A protein surface that mixes exposed strands with charged loops poses a chemical problem: a binder must cover nonpolar side chains while finding partners for the backbone groups and charges that it takes out of water. Here the surface belongs to a TusA family sulfurtransferase from Acetobacteraceae, and the binder is an antibody Fv.

Target sequence: MLKSMSDQPDQQLDIRSETCPMTFVRTRLKLDRMAKGELLEVLYAGEEPARNLPKTATEQGHAVILHEEGRLIIRKG

Starting design: VH: QVQLVQSGAEVKKPGASVKVSCKASGYTFTRYMTHWVRQAPGQGLEWMGYIYPKIGSTKYNEKFKGKATMTSDTSASTAYMELSSLRSDDTAVYYCARFDFTLGRFDYWGQGTTVTVSS VL: DIVMTQSPSTLSASVGDRVTITCKASQSVFTSLAWYQQKPGKAPKLLISDASSLASGVPSRFSGSGSGTEFTLTISSLQPDDFATYFCQQLAIQPYTFGQGTKLEIK

Here is the predicted structure of the unmutated complex.
């Protein structure tokens, strides 16, 4: 089936109940299993993941598409 | 057919404000981010930020915080950008562009709106 | 902010020439890199996304390559319609930053 809308994530990860380092670990593990170009929506809580998840995703070769309070959309690189 | 049509050129004095519109057609406006990019005369392109109407989210390049305000009217499929406290170095062409999440790219651009700020 | 540096700033070439423009990022952007063509008075036109993916309707004489910090745009046989300014843009992390541009002049 074709994707009906541009902004539909392929995968979602809810880490709002997690703290460092599990926020990073779970996000990385999810992305490692995804195909290039797939969208991951990450739901998170707190300032540490807000600062560090976009940075680490970029360092690992992914693209940050959307970053708002409590939500990221990452495009697998 | 996807199309972004912007409002016409504006001439303003320093200290005034201007509101540029970007009307979308041919696609579901709320499902795409609309980004704004400026180009000063004889210079390169600068990313200003976006609005994502689905959730009412905006993000600004830090350089333009306090200068630009991005809004939308979903019933009119129109994005807006207001520039406040205009200065002569705000003179530029301002573009809106649609961002495709799936392909990670700006696939369609408005024709540009020239804003001229002169004393 | 990731600084994108293009070279050369201006390039003069003849119809039929092979032309190469480079773009360097101040830190890795992996393959999240786009190329645009802009003619005077017009909006930028997308040529290449994801470093090497040709956009719809763009002639096959345009190609892109690179990853990480160094990228190239190549026009294999320059045509009169290719007179324009070319920009790269990183899309790895916001703010999405552009190179300063390369003006391609045809002689």
């Amino acid at each position: 089936m074709l994707k009906s809308m541009s902004d539909q994530p392929d995968q979602q990860l809810d880490i709002r109940s997690e703290t460092c380092p599990m926020t990073f670990v779970r996000t990385r593990l999810k992305l490692d299993r995804m195909a290039k170009g797939e969208l991951l929506e990450v739901l998170y809580a707190g300032e540490e993941p807000a600062r560090n998840l976009p940075k680490t995703a970029t360092e690992q070769g992914h693209a940050v598409i959307l970053h708002e309070e409590g939500r990221l959309i990452i495009r697998k690189g | 057919q996807v199309q972004l049509v912007q409002s016409g050129a504006e001439v303003k004095k320093p200290g005034a404000s201007v509101k540029v519109s970007c009307k979308a057609s041919g696609y579901t406006f709320t499902r795409y981010m609309t980004h704004w990019v400026r180009q000063a005369p004889g210079q390169g392109l600068e990313w200003m930020g976006y609005i994502y109407p689905k959730i009412g989210s905006t993000k600004y390049n830090e350089k333009f915080k306090g200068k630009a305000t991005m809004t939308s009217d979903t019933s009119a499929s129109t994005a807006y950008m207001e520039l406040s406290s205009l200065r002569s170095d705000d003179t530029a062409v301002y573009y809106c562009a649609r961002f495709d999440f799936t392909l990670g790219r700006f696939d369609y651009w408005g024709q540009g709106t020239t804003v001229t700020v002169s004393s | 902010d990731i600084v994108m540096t293009q070279s050369p700033s201006t390039l003069s070439a003849s119809v039929g020439d092979r032309v190469t423009i480079t773009c360097k990022a101040s830190q890795s952007v992996f393959t999240s890199l786009a190329w645009y063509q802009q003619k005077p008075g017009k909006a930028p036109k997308l040529l290449i996304s994801d470093a090497s993916s040709l956009a719809s309707g763009v002639p096959s004489r345009f190609s892109g390559s690179g990853s990480g910090t160094e990228f190239t745009l190549t026009i294999s046989s320059l045509q009169p319609d290719d007179f324009a300014t070319y920009f790269c843009q990183q899309l790895a992390i916001q703010p999405y930053t552009f190179g300063q541009g390369t003006k391609l002049e045809i002689k």

All structures and outcomes are computed rather than measured, with binding predicted from how a model scores the interface. Binder residues carry HC or LC, for heavy or light chain, and are numbered sequentially along each chain; unlabelled residues are the target's. Each mutant is made from the best design so far, the incumbent.

The first mutant changes I to Y at HC position 55, which grazes L66, E68 and R71, and I to H at LC position 93, which rests against P54, T58 and V64. Predicted affinity decreases sharply, and no reliable complex emerges. Polar histidine may suit that largely nonpolar patch poorly, though the mutations are not tested separately.

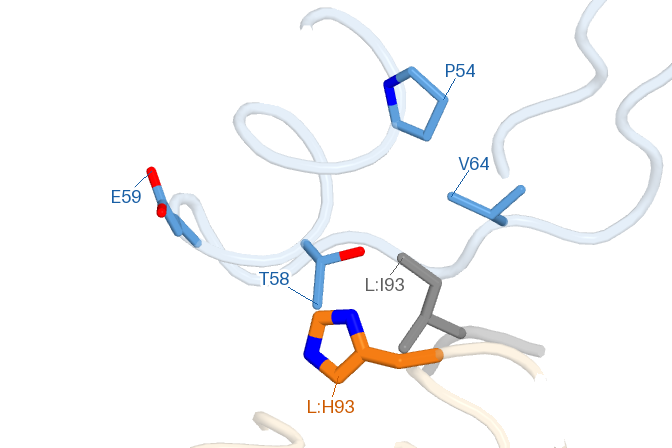
I to H at LC position 93, overlaid near P54, T58 and V64, with the old side chain gray, the new orange and target residues blue. Throughout, dashed lines are the polar contacts of just the one model drawn; the text counts only contacts that most of the models share.

Next come F to R at HC position 101, L to P at HC position 103 and F to R at LC position 30. HC F101 contacts S6, D7, I65 and I73, the HC L103 backbone hydrogen-bonds to R75, and LC F30 covers G61 and G77. This mutant greatly underperforms in silico and cannot be placed with confidence. Charges replacing rings, or proline constraining the loop, could be responsible.

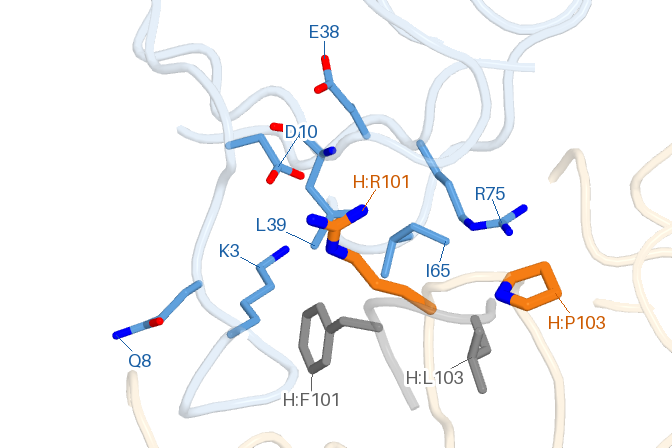
F to R at HC position 101 and L to P at HC position 103, overlaid near L39, I65 and R75.

I to Y at HC position 55 is now paired with D to Y at HC position 100, where aspartate only brushes S6. The result is inferior by the score. HC Y55 hydrogen-bonds to E41 and lies against L66, R71 and I73, while HC Y100 reaches S4 and D7. However, HC R31 loses its packing against M5 and D7, and HC Y52 its hydrogen bond to D7. These losses may outweigh the gains.

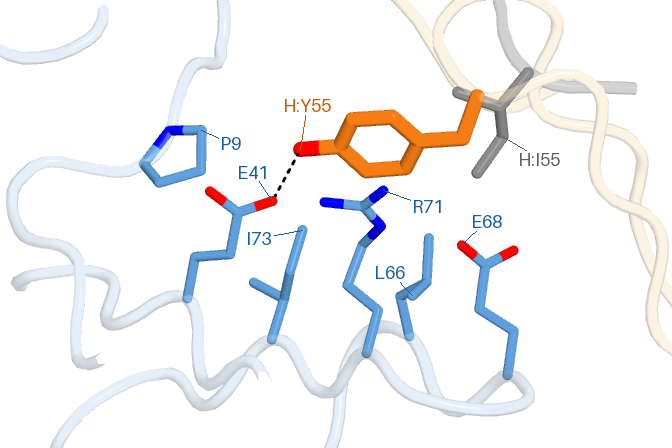
I to Y at HC position 55, with E41, L66, R71 and I73.

Another mutant takes I to L at HC position 55, on the interface's fringe, and F to I at LC position 30, over G61 and G77. Predicted affinity decreases steeply, leaving the binding mode uncertain. A flat ring may cover glycines better than a branched side chain does.

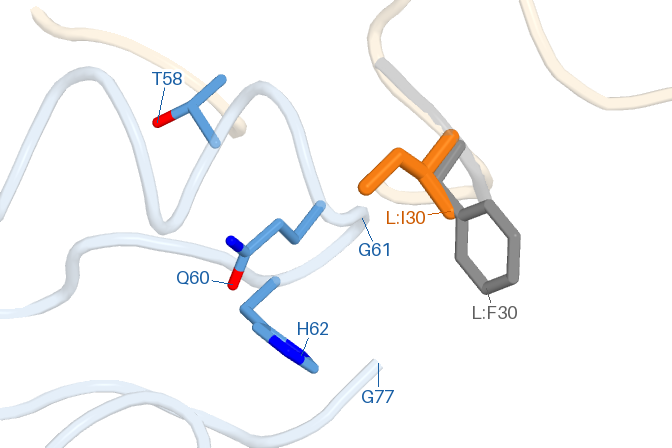
F to I at LC position 30, overlaid near G61 and G77.

Consider F to Y at HC position 101, against I65 and I73, with G to Y at HC position 104, just within reach of R75. The pair is far inferior by the score. No dependable structure results, but the added hydroxyl or ring might crowd the loop.

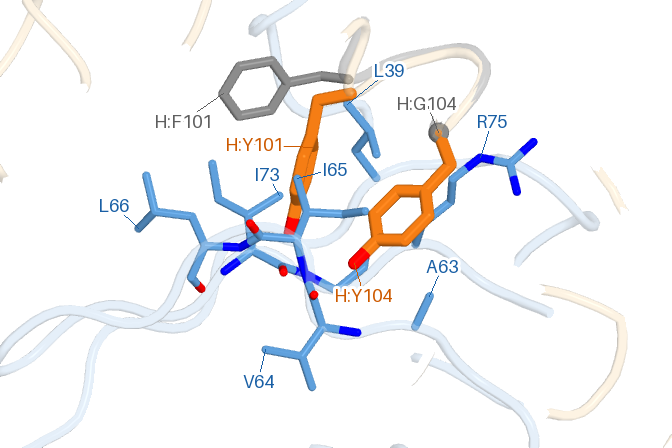
F to Y at HC position 101 and G to Y at HC position 104, overlaid near I65, I73 and R75.

L to N at HC position 103, whose backbone bonds to R75, comes with T to V at LC position 31 and S to V at LC position 32, which skim K36 and A63 respectively. In silico, the mutant underperforms badly. Without a trustworthy pose, contacts cannot explain why.

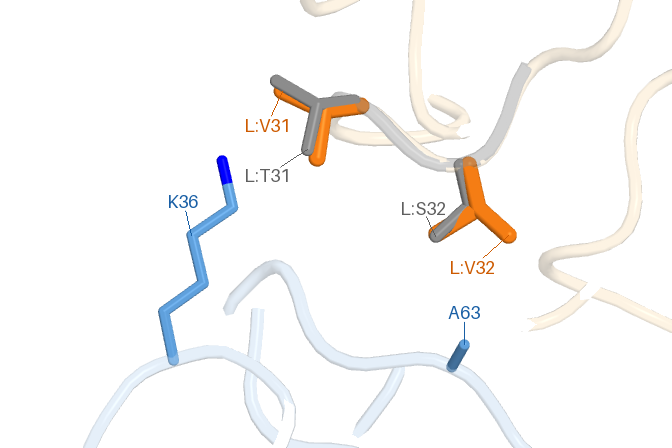
T to V at LC position 31 and S to V at LC position 32, overlaid near K36 and A63.

The starting design, still the incumbent, receives Y to F at LC position 96, where tyrosine hydrogen-bonds to the V64 backbone. Predicted affinity increases, and this becomes the incumbent. LC F96 only grazes V64 and I65, and HC M33 loosens from I65, but hydrogen bonds appear from HC Y50 to E68, HC K59 to the H67 backbone and LC T31 to K36. Removing the hydroxyl perhaps lets the Fv settle differently.

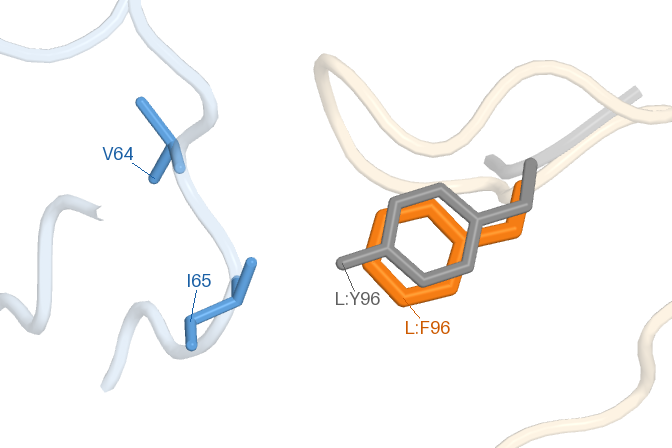
Y to F at LC position 96, with V64 and I65.

On this background come K to G at HC position 54, which forms a salt bridge with D7, and D to S at HC position 100, now hydrogen-bonded to S6. Predicted affinity decreases greatly. Neither replacement keeps a stable contact, and HC R31, HC Y32 and HC Y52 each lose an interaction with S6 or D7. The contacts around this target loop seem to depend on one another.

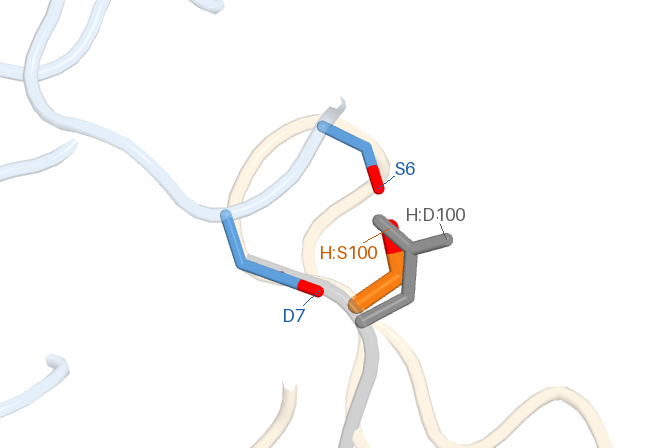
D to S at HC position 100, with S6 and D7.

The next mutant combines M to T at HC position 33, lightly touching I65 and L66, with F to L at HC position 99, packed against I65. It outperforms the incumbent in silico, so both mutations carry forward. The smaller residues make little contact themselves, while HC F101 gains L39 and HC D100 loses its bond to S6. Extra room may help the loop seat itself.

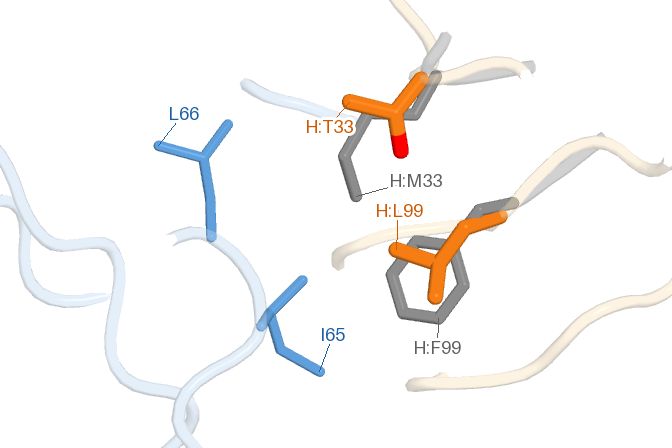
M to T at HC position 33 and F to L at HC position 99, with I65 and L66.

Now take D to I at HC position 100, S to T at LC position 32 and F to Y at LC position 96. The first two sites brush S6 and A63 respectively, and LC F96 by now leans on I65. By the score this is far inferior, and its placement is unreliable. The restored hydroxyl plausibly contributes, given the earlier single mutation there.

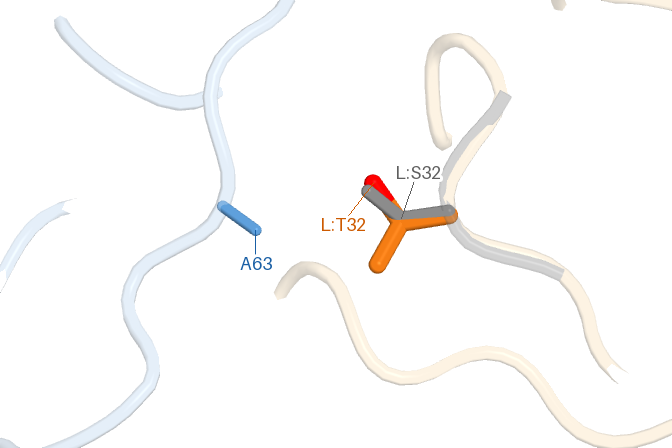
S to T at LC position 32, overlaid near A63.

S to H at HC position 57 replaces a hydrogen-bond partner of E68, while G to Q at HC position 104 adds a side chain close to I65 and R75. The mutant underperforms heavily in silico, with no convincing pose. Either site may lack room for a larger residue.

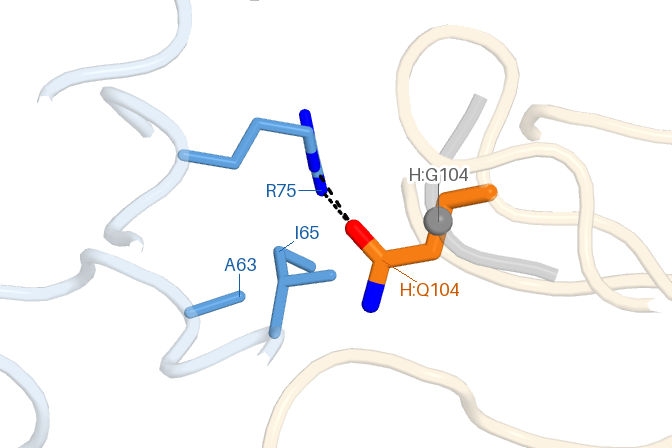
G to Q at HC position 104, with A63, I65 and R75.

Then come R to Y at HC position 31, K to N at HC position 59 and F to S at HC position 101. The arginine holds M5 and D7, the lysine bonds to the H67 backbone, and the phenylalanine spans S6, D7, L39, I65, L66 and I73. A large decrease in predicted affinity follows. The Fv docks differently, with HC S101 against R33 and the other two replacements disengaged, suggesting that the original anchoring is lost.

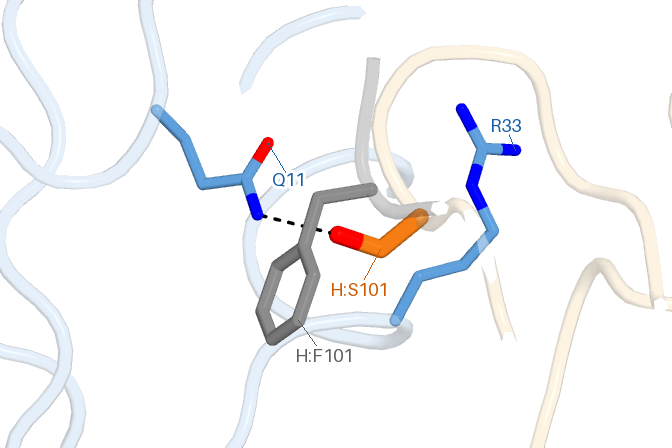
F to S at HC position 101 near Q11 and R33, with the old binder overlaid on the new pose.

A further mutant joins T to N at HC position 33, marginally touching L66, to F to Y at both HC position 101, against I65 and I73, and LC position 30, over G61 and G77. It is much inferior by the score and yields no credible complex. Burying new hydroxyls without partners is one possible cost.

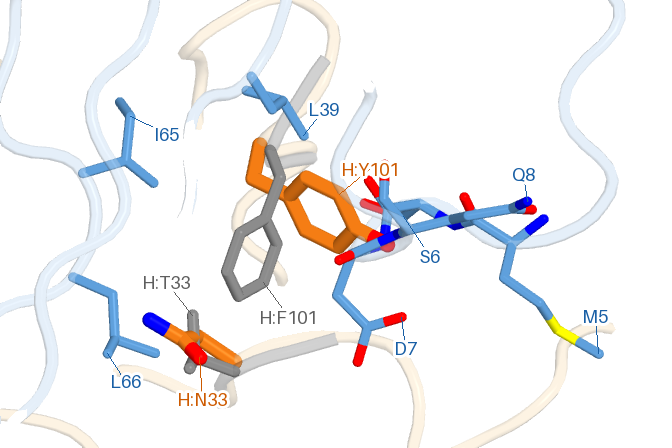
T to N at HC position 33 and F to Y at HC position 101, overlaid near D7, I65 and L66.

R to T at HC position 31 and Y to G at HC position 32 alter neighbours: the arginine contacts M5 and pairs with D7, and the tyrosine lies against S6. Predicted affinity decreases. HC T31 scarcely reaches S6 and D7, HC G32 makes no lasting contact, and LC I93 slips off T58. The replacements are probably too short to hold the target loop.

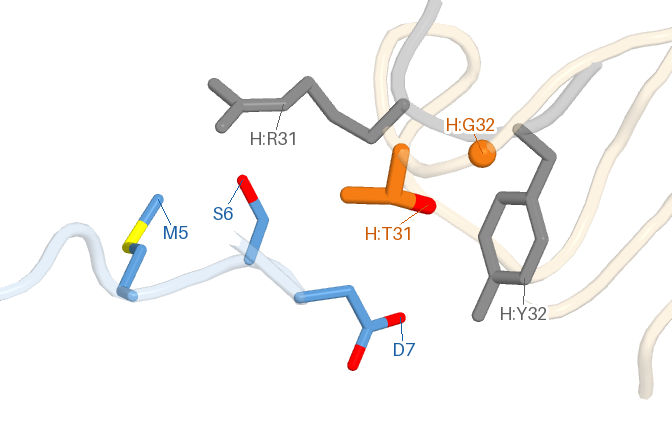
R to T at HC position 31 and Y to G at HC position 32, with M5, S6 and D7.

Next, I to Y at HC position 55 accompanies L to F at HC position 99 and Q to M at LC position 94. The isoleucine grazes E68 and R71, the leucine grazes S6 and I65, and the glutamine hydrogen-bonds to the I65 backbone. Superior by the score, this mutant becomes the incumbent. HC Y55 meets R71, HC F99 covers I65, LC M94 stretches along V64 to H67, and HC Y50 gains contacts with L66 and H67. Broader packing is the likely reason, though no single mutation can be credited.

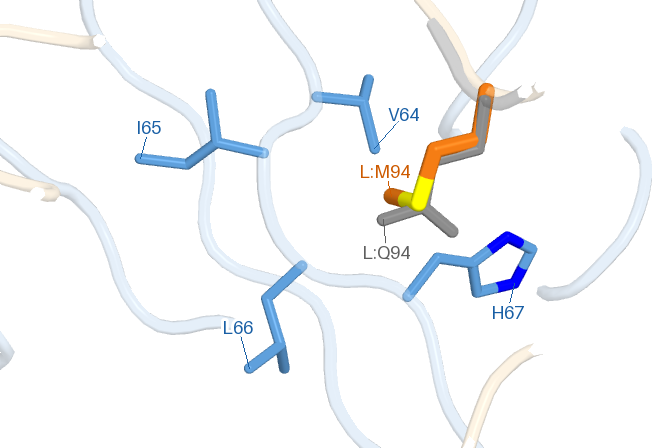
Q to M at LC position 94, with V64, I65, L66 and H67.

F to N at HC position 101 changes only the ring that contacts S6, D7, I65, L66 and I73. The mutant underperforms in silico by a wide margin. HC N101 sits elsewhere, against Q11, K30 and R33, while HC R31 loses its salt bridge to D7 and HC Y50 its bond to E68. The ring appears to keep the whole Fv in register.

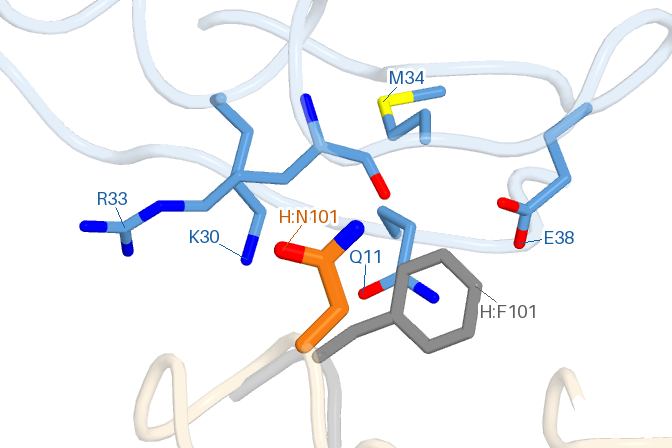
F to N at HC position 101 near Q11, K30 and R33, with the old binder overlaid on the new pose.

The best design therefore carries M to T at HC position 33, I to Y at HC position 55, Q to M at LC position 94 and Y to F at LC position 96, with HC F99 restored. It far outperforms the start in silico, and its interface is confidently predicted.

Final design: VH: QVQLVQSGAEVKKPGASVKVSCKASGYTFTRYTTHWVRQAPGQGLEWMGYIYPKYGSTKYNEKFKGKATMTSDTSASTAYMELSSLRSDDTAVYYCARFDFTLGRFDYWGQGTTVTVSS VL: DIVMTQSPSTLSASVGDRVTITCKASQSVFTSLAWYQQKPGKAPKLLISDASSLASGVPSRFSGSGSGTEFTLTISSLQPDDFATYFCQQLAIMPFTFGQGTKLEIK

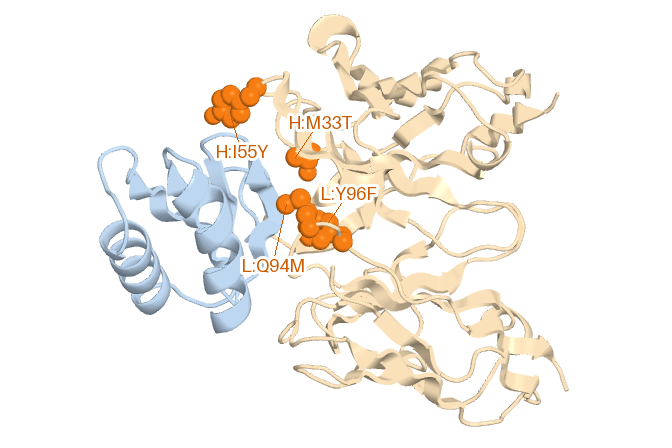
The final complex, with the target pale blue, the binder pale orange and side chains that differ from the start as orange spheres.

Against this target, the predictions favor phenylalanine at HC position 101, bridging the S6 and D7 loop and the nonpolar strand residues I65, L66 and I73. They favor positive side chains at HC positions 31 and 54 for D7, supported by HC Y32 and HC Y52. Along V64 to H67 they favor nonpolar LC I93, LC M94 and LC F96, with the clearest evidence for LC F96. At the rim, the best model puts HC Y55 against R71, LC F30 over the glycines, the hydroxyls of HC Y50 and HC S57 at E68, and LC D50 opposite R75.

The predictions argue against polar replacements for HC F101 and against shortening the side chains around S6 and D7. More tentatively, since these mutations always come with others, they disfavor enlarging HC G104 or replacing HC D100, HC L103 or LC F30.